The target is a protein from an Autographiviridae phage, annotated as containing a tail assembly chaperone-like domain; the sequence here may be just one domain of it. The site is a largely helical surface that mixes acidic and nonpolar side chains, bordered by strands and loops near the N-terminus.

Target sequence: MTDITFNPDGTTVTREDTDEEKALYAIDAANLVPNQWAALRYKRNLLLSSTDWMANSDVTMSDDWKTYRQQLRDLPSNTSDPANPTWPTKPS

The starting binder, a 125-residue nanobody: QVQLVESGGGSVQAGGSLRLSCAASGKSSYVRKYGWFRQAPGKEREGVAALNTRDGTTYYADSVKGRFTVSLDNAKNTVYLQMNSLKPEDTALYYCAAVYSRGYVSLEAYYYLYWGQGTQVTVSA

Predicted complex (target, then binder):
Amino acid sequence: MTDITFNPDGTTVTREDTDEEKALYAIDAANLVPNQWAALRYKRNLLLSSTDWMANSDVTMSDDWKTYRQQLRDLPSNTSDPANPTWPTKPS
Amino acid sequence: QVQLVESGGGSVQAGGSLRLSCAASGKSSYVRKYGWFRQAPGKEREGVAALNTRDGTTYYADSVKGRFTVSLDNAKNTVYLQMNSLKPEDTALYYCAAVYSRGYVSLEAYYYLYWGQGTQVTVSA
């Protein structure tokens, strides 16, 4: 694989990656998709926790909020591309 | 691989300035991208600034454009975040992050593999 860099005058320089660079890139590439899943789950959990007050025994949760929370719980299993999940819309 | 240690956090009044440092060690000369991220309690970690070490390209979150500047001192393998005109909403734990991979400069946290432990910034009204 060829690296491209820029000279101060805006022209480019190319060279082949070294073996050490290739090894580091392979480690990064192996972690990208797992990191995307972790980020999706983290945001999903944060959104769920922001609605936990609605689960108190003295609060009646609307069907819209129950659906939203279920969509969040299901999001990892309903997502094929973790870089581009379809986030459910919060109820009004 | 690369190890990152942030410093320079502290308390400051609104309108003040701080400079954060991120000392990179290990295989730091191979790092292609550095990023600064921040996380306030109860919020998502958000990208603040990013830098491509090869061409010097920088990218900033809209909330900090014109106030924050990311830079790299290659001789010291240290990334800086100069934070000016600080606001209470800038209060957060600030993280330095790094990745070896090529590609577009990104403020998405999942793109970065190596992370520091963070340094606290507190801006009082």

Residues are numbered sequentially along each chain, not by an antibody scheme. Every structure and outcome here is a computed prediction, untested by experiment. Each trial changes binder residues in the incumbent, the best design so far, and is compared with it.

## Trial 1

In the binder's CDR3, Y100 packs against target L24, Y25 and D28, while R102 forms salt bridges with target D3 and D17. Does Y100→T + R102→L improve predicted recognition of the target?

Prediction: No, recognition worsens, and no reliable pose emerges. Losing an aromatic surface, a charge that complements the acidic patch, or both could be responsible.

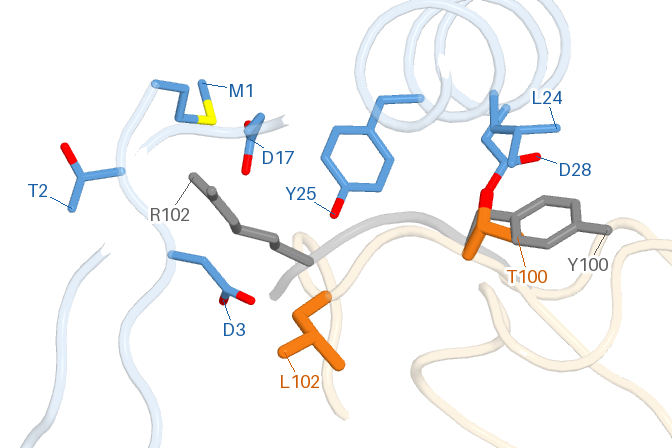
Y100→T + R102→L overlaid on the incumbent's pose near target D3, D17, L24, Y25 and D28, with old side chains gray, new ones orange and target residues blue. Here and below, any dashes link polar atoms that lie close in one sampled model; a bond that most other predictions lack is treated as absent in the text.

## Trial 2

In CDR2, R54 lies near the like-charged target R15, and D55 rests against target F6. CDR3's L113 packs on target D28 and N31. Is R54→S + D55→S + L113→A expected to make a better binder?

Prediction: No, a worse one, with uncertain placement. Shortening these side chains may cost more contact than any relief of repulsion repays.

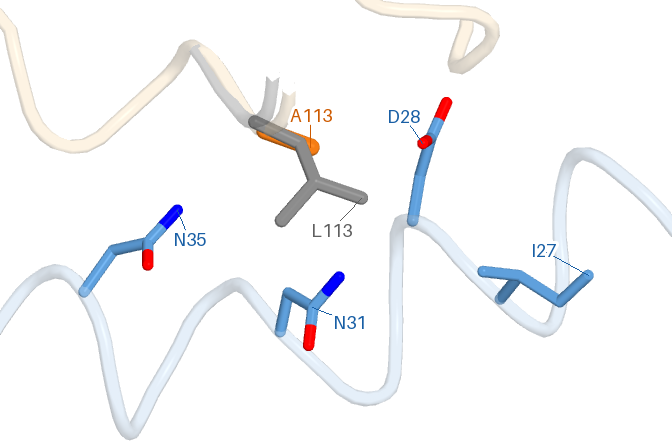
L113→A beside target I27, D28, N31 and N35.

## Trial 3

CDR1's R32 pairs with target D3 and hydrogen-bonds to target Y25. Y100 lies against the helix, and CDR3's Y114 grazes target I27 and D28. With R32→W + Y100→M + Y114→W, is predicted binding stronger or weaker?

Prediction: Weaker, and the complex is not confidently modelled. Tryptophan cannot supply R32's salt bridge, and flexible methionine may substitute poorly for a ring.

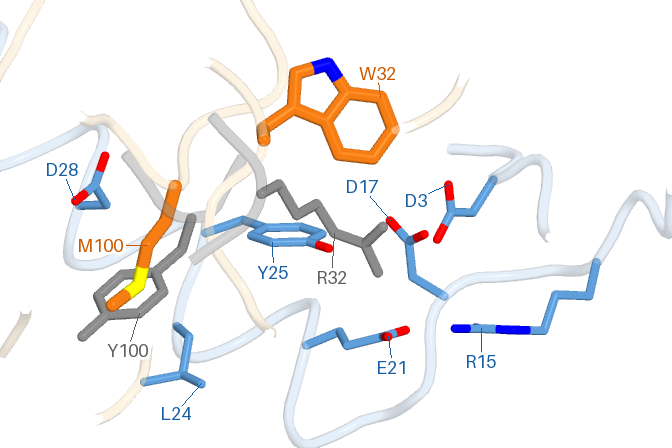
R32→W and Y100→M near target D3, R15, L24, Y25 and D28.

## Trial 4

R32 and R54 both sit near target R15, with R32 bridging to D3. CDR3's Y110 packs along target L32, N35, Q36 and A39. Does R32→F + R54→T + Y110→R outperform the incumbent in predicted binding?

Prediction: No, it underperforms and finds no dependable pose. Arginine may suit Y110's uncharged patch poorly, though the lost salt bridge could also matter.

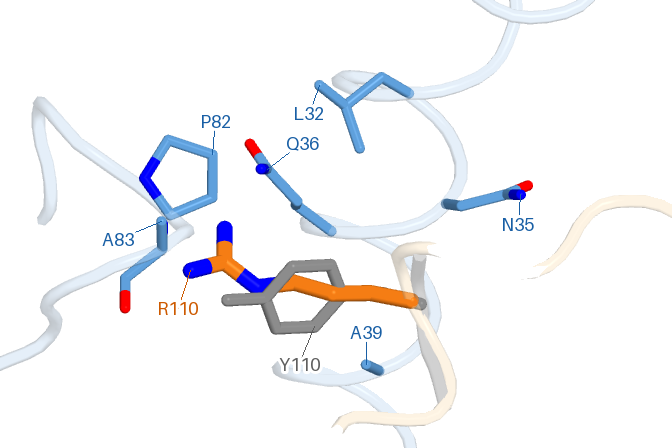
Y110→R overlaid on the incumbent's pose, with target L32, N35, Q36 and A39.

## Trial 5

Y100 and Y110 cover separate helical patches, while CDR3's Y112 only brushes target N35. Is Y100→F + Y110→M + Y112→P predicted to improve recognition?

Prediction: No, recognition declines, leaving the pose unclear. Phenylalanine keeps a ring at 100, but methionine removes one at 110 and proline could distort the loop.

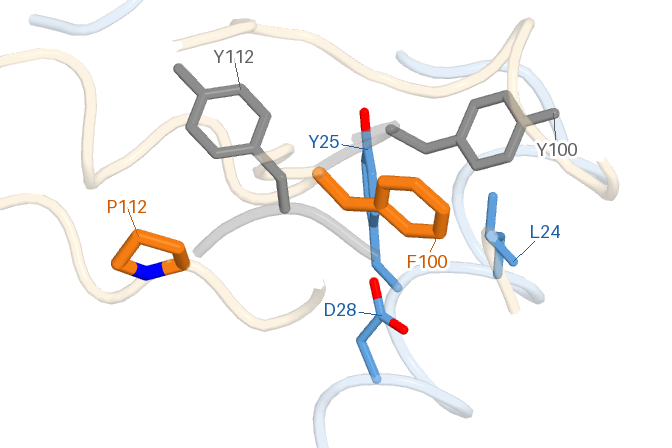
Y100→F and Y112→P, with target L24, Y25 and D28.

## Trial 6

In CDR3, V99 packs on target D28, and S101 hydrogen-bonds to it through both side chain and backbone. Is V99→A + S101→L expected to make this a better binder?

Prediction: Yes, it is, and the variant becomes the incumbent. L101 keeps the backbone bond and packs on target Y25, D28, A29 and L32, while A99 hardly reaches D28. Binder Q1 and Y111 gain contacts, but R32's hydrogen bond and Y100's packing with target Y25 disappear. Leucine's broader contact may help, though the two changes are not separated.

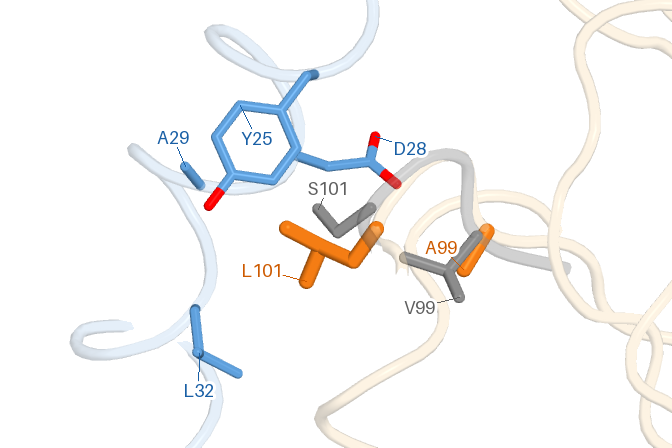
V99→A and S101→L beside target Y25, D28, A29 and L32.

## Trial 7

Y110 and its neighbor Y111 both lean on target L32, and Y114 skims I27 and D28. Is predicted binding stronger or weaker with Y110→R + Y111→L + Y114→I?

Prediction: Much weaker, with no trustworthy placement. Removing three tyrosines may strip away both interface packing and support for CDR3.

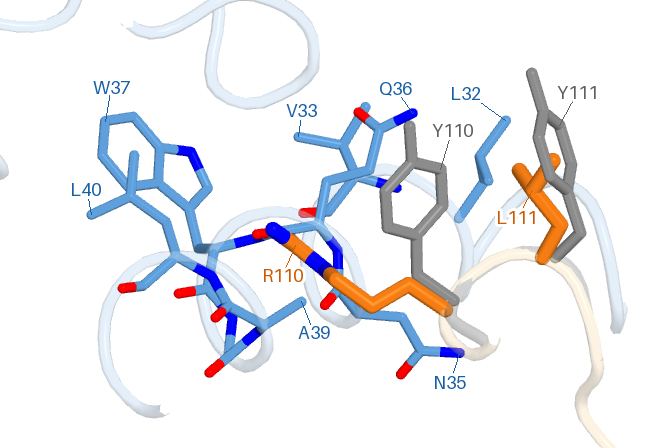
Y110→R and Y111→L overlaid on the incumbent's pose, near target L32, N35, Q36 and A39.

## Trial 8

Y100 now packs on target L24 and D28, Y111 on L32, and L113 on D28 and N31. Is Y100→F + Y111→R + L113→A predicted to outperform the incumbent?

Prediction: No, it falls far behind, and its pose is unresolved. A charge beside target L32 or a gap left by alanine could hurt, so the missing hydroxyl at 100 cannot be singled out.

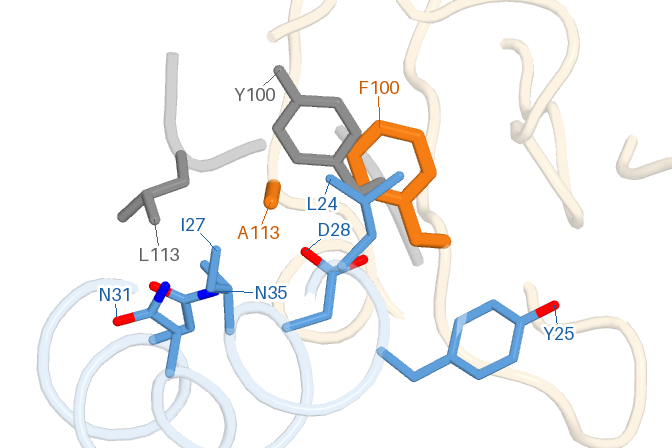
Y100→F and L113→A with target L24, Y25, D28 and N31.

## Trial 9

R54 forms a salt bridge with target D3 in this incumbent. Y110 spans target L32 to A39, and L113 meets D28 and N31. Does R54→S + Y110→E + L113→I improve predicted recognition?

Prediction: No, recognition worsens sharply, and no convincing complex forms. Serine cannot keep the salt bridge, and glutamate probably replaces little of the tyrosine's packing.

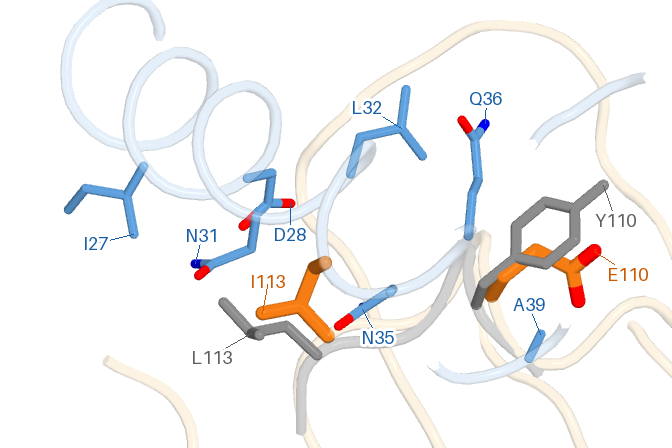
Y110→E and L113→I beside target D28, N31, L32, N35 and A39.

## Trial 10

CDR1's K33 has no lasting target contact, A99 scarcely reaches target D28, and L113 packs on D28 and N31. Is K33→L + A99→R + L113→N expected to make a better binder?

Prediction: Yes, and all three changes carry forward. N113 packs on target N31 and hydrogen-bonds to N35, while L33 and R99 remain largely out of contact. R32 and Y100 recover their contacts with target Y25, as the packing by Q1 and Y111 fades. An amide plausibly suits the target's asparagines, although its contribution is not isolated.

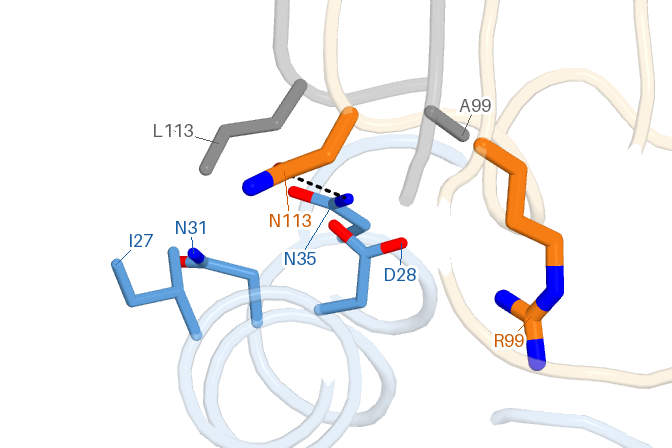
A99→R and L113→N near target I27, D28, N31 and N35.

## Trial 11

R32 engages target D3 and Y25, N113 bonds to N35, and Y114 lightly touches I27 and D28. Does R32→S + N113→K + Y114→M give stronger or weaker predicted binding?

Prediction: Far weaker, without a settled pose. Serine lacks arginine's reach and charge, and lysine may be too long to reproduce the asparagine's bond.

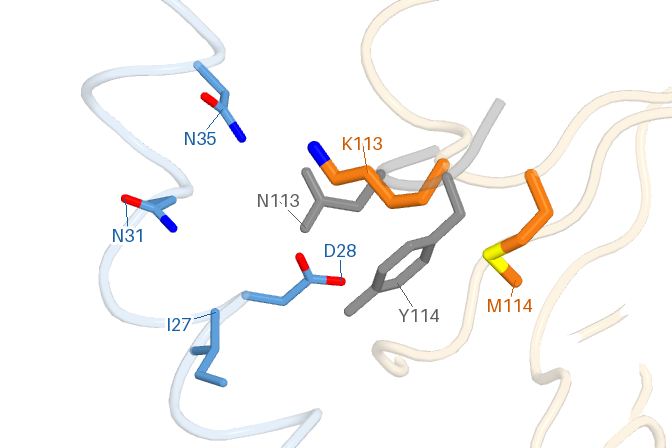
N113→K and Y114→M beside target I27, D28, N31 and N35.

## Trial 12

CDR1's Y30 hydrogen-bonds to target E20 and packs on E20, E21 and L24. Y100 shares L24, and Y114 sits at the edge of the site. Does Y30→F + Y100→I + Y114→E beat the incumbent in predicted binding?

Prediction: No, it underperforms badly and cannot be placed with confidence. Possible costs include Y30's hydroxyl, Y100's ring and a new negative charge near target D28.

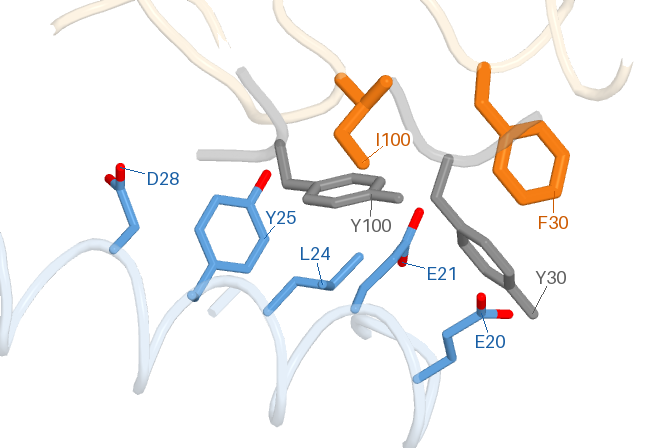
Y30→F and Y100→I with target E20, E21, L24, Y25 and D28.

## Trial 13

Y100 lies across target L24, Y25 and D28, whereas Y111 now makes only slight contact with L32. Is recognition predicted to improve with Y100→L + Y111→V?

Prediction: No, it worsens greatly, and the pose becomes uncertain. Y100's larger share of the interface makes it the likelier cause, suggesting that hydrophobicity alone is insufficient there. Y111 could still matter to the loop's shape.

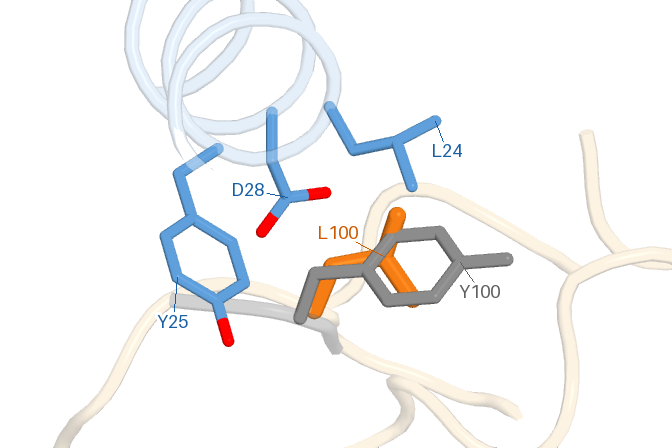
Y100→L beside target L24, Y25 and D28.

## Trial 14

R99 grazes target D28. L101 packs on Y25, D28 and A29, and its backbone bonds to D28. Is R99→L + L101→E expected to make a better binder?

Prediction: No, it is about the same, so the incumbent stays. E101 retains the backbone bond but loses the packing, while L99 packs on D28. Binder R54, D55 and Y111 gain contacts with target D3, F6 and L32, respectively. These may compensate, or the side chain at 101 may simply be tolerant of change.

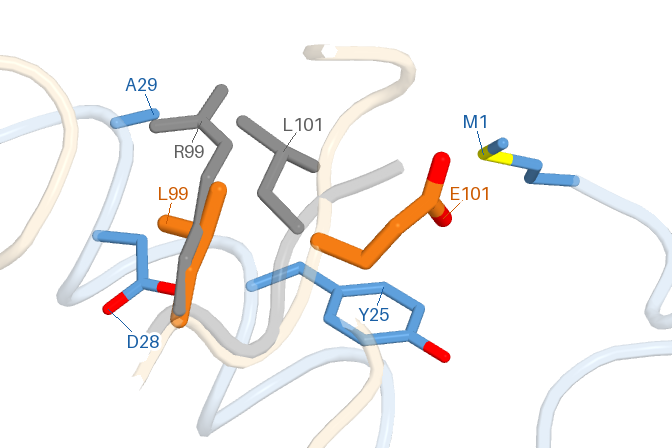
R99→L and L101→E near target M1, Y25, D28 and A29.

## Trial 15

Y30 bonds to target E20, R102 bridges D3 and D17 while packing on M1, and Y114 brushes I27 and D28. With Y30→Q + R102→I + Y114→V, is modelled binding stronger or weaker?

Prediction: Much weaker. Q30 still packs on target E21 and L24 but loses E20, and neither I102 nor V114 keeps a steady contact. A new bond from N113 to target D28 apparently cannot offset these losses, which include R102's salt bridges.

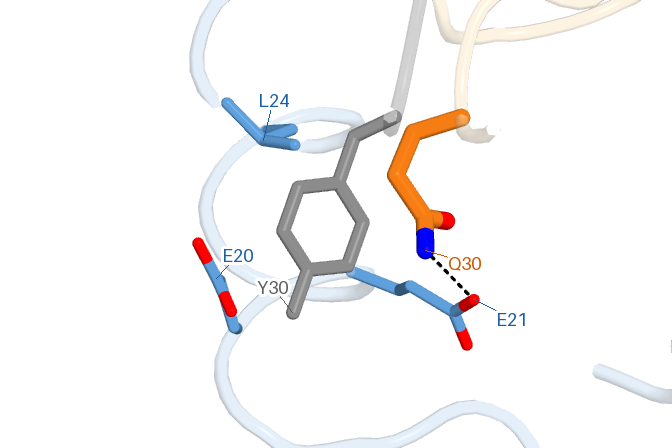
Y30→Q beside target E20, E21 and L24.

## Trial 16

Y100 rests on the target helix, R102 pairs with D3 and D17, and Y112 just reaches N35. Is Y100→L + R102→S + Y112→H predicted to outperform the incumbent?

Prediction: No, it does far worse, with no credible pose. As in trial 1, the ring at 100 and the charge at 102 go together, so their effects cannot be told apart.

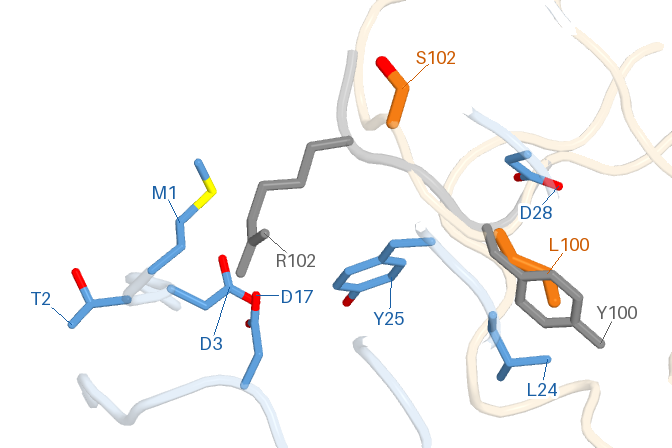
Y100→L and R102→S overlaid on the incumbent's pose, near target D3, D17, L24, Y25 and D28.

## Trial 17

L101 packs on target Y25, D28 and A29. Neither L33 nor CDR3's S106 holds a target contact. Does L33→K + L101→I + S106→R improve predicted recognition?

Prediction: No; recognition is essentially unaffected, and the incumbent stays. I101 reproduces leucine's contacts, while K33 and R106 remain clear of the target. Added contacts, including a salt bridge from R32 to target E21, bring no evident gain. Restoring K33 without a net cost hints that it was not the key change in trial 10.

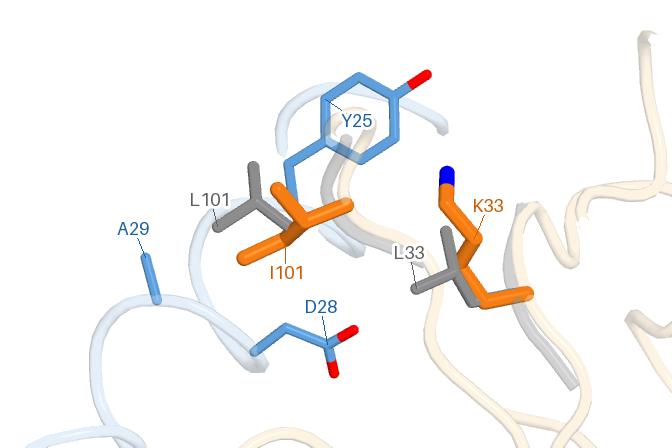
L33→K and L101→I, with target Y25, D28 and A29.

## Trial 18

N52 in CDR2, and V105 and A109 in CDR3, have no consistent contact with the target. Is N52→D + V105→L + A109→V expected to make a better binder?

Prediction: Yes, and this becomes the incumbent. The new residues also stay out of contact. R54 gains a salt bridge with target D3, while R32 loses both its bond to Y25 and its proximity to the like-charged R15. The changes may reposition the loops, but the contacts do not clearly explain the gain.

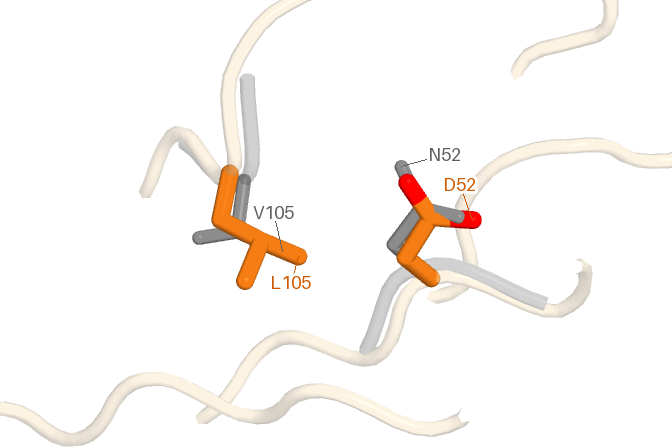
N52→D and V105→L, with no target residue close enough to draw.

## Trial 19

R54 pairs with target D3, Y100 covers L24, Y25 and D28, and Y110 covers L32, N35, Q36 and A39. Is binding predicted to be stronger or weaker with R54→N + Y100→I + Y110→F?

Prediction: Far weaker, and the pose is in doubt. The lost charge at 54 and ring at 100 could account for this, leaving the value of Y110's hydroxyl unknown.

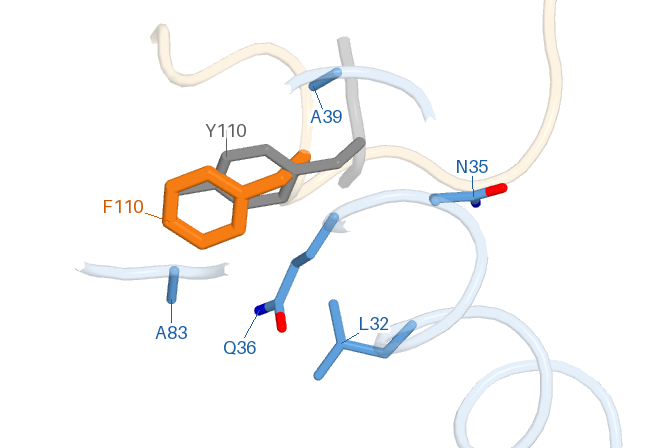
Y110→F beside target L32, N35, Q36 and A39.

## What does this target want from a binder?

The best design overall comes from trial 18 and carries K33→L + N52→D + V99→R + S101→L + V105→L + A109→V + L113→N. It is predicted to bind far better than the start, with moderate confidence in the modelled interface.

Final sequence: QVQLVESGGGSVQAGGSLRLSCAASGKSSYVRLYGWFRQAPGKEREGVAALDTRDGTTYYADSVKGRFTVSLDNAKNTVYLQMNSLKPEDTALYYCAARYLRGYLSLEVYYYNYWGQGTQVTVSA

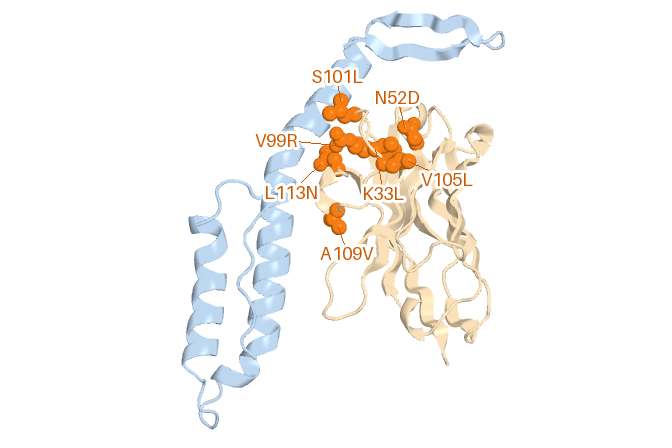
The final complex, with the target pale blue, the binder pale orange and side chains that differ from the start as orange spheres.

The predictions favor tyrosines along the target's helical face: binder Y30 at E20, E21 and L24, Y100 at L24, Y25 and D28, and Y110 from L32 to A39. They also favor positive charges facing acidic residues, with binder R102 at D3 and D17, R54 at D3 and K27 at E20. At the framework edge, binder Q39 bonds to target Y42 and E44 packs on K43, although these two and K27 are never varied.

Binder position 101 keeps its backbone bond to target D28 with every side chain tried. Leucine or isoleucine adds packing, yet glutamate is tolerated alongside L99. At 113, the predictions favor a compact amide beside target N31 and N35. Positions outside the interface also merit exploring.

The changes to avoid are replacements of Y30, Y100, R102 or Y110, and probably of R32, R54, Y111 or Y114. Every variant altering one of these is predicted to bind worse, but always alongside other changes, so the evidence supports keeping the network more firmly than it supports any single residue.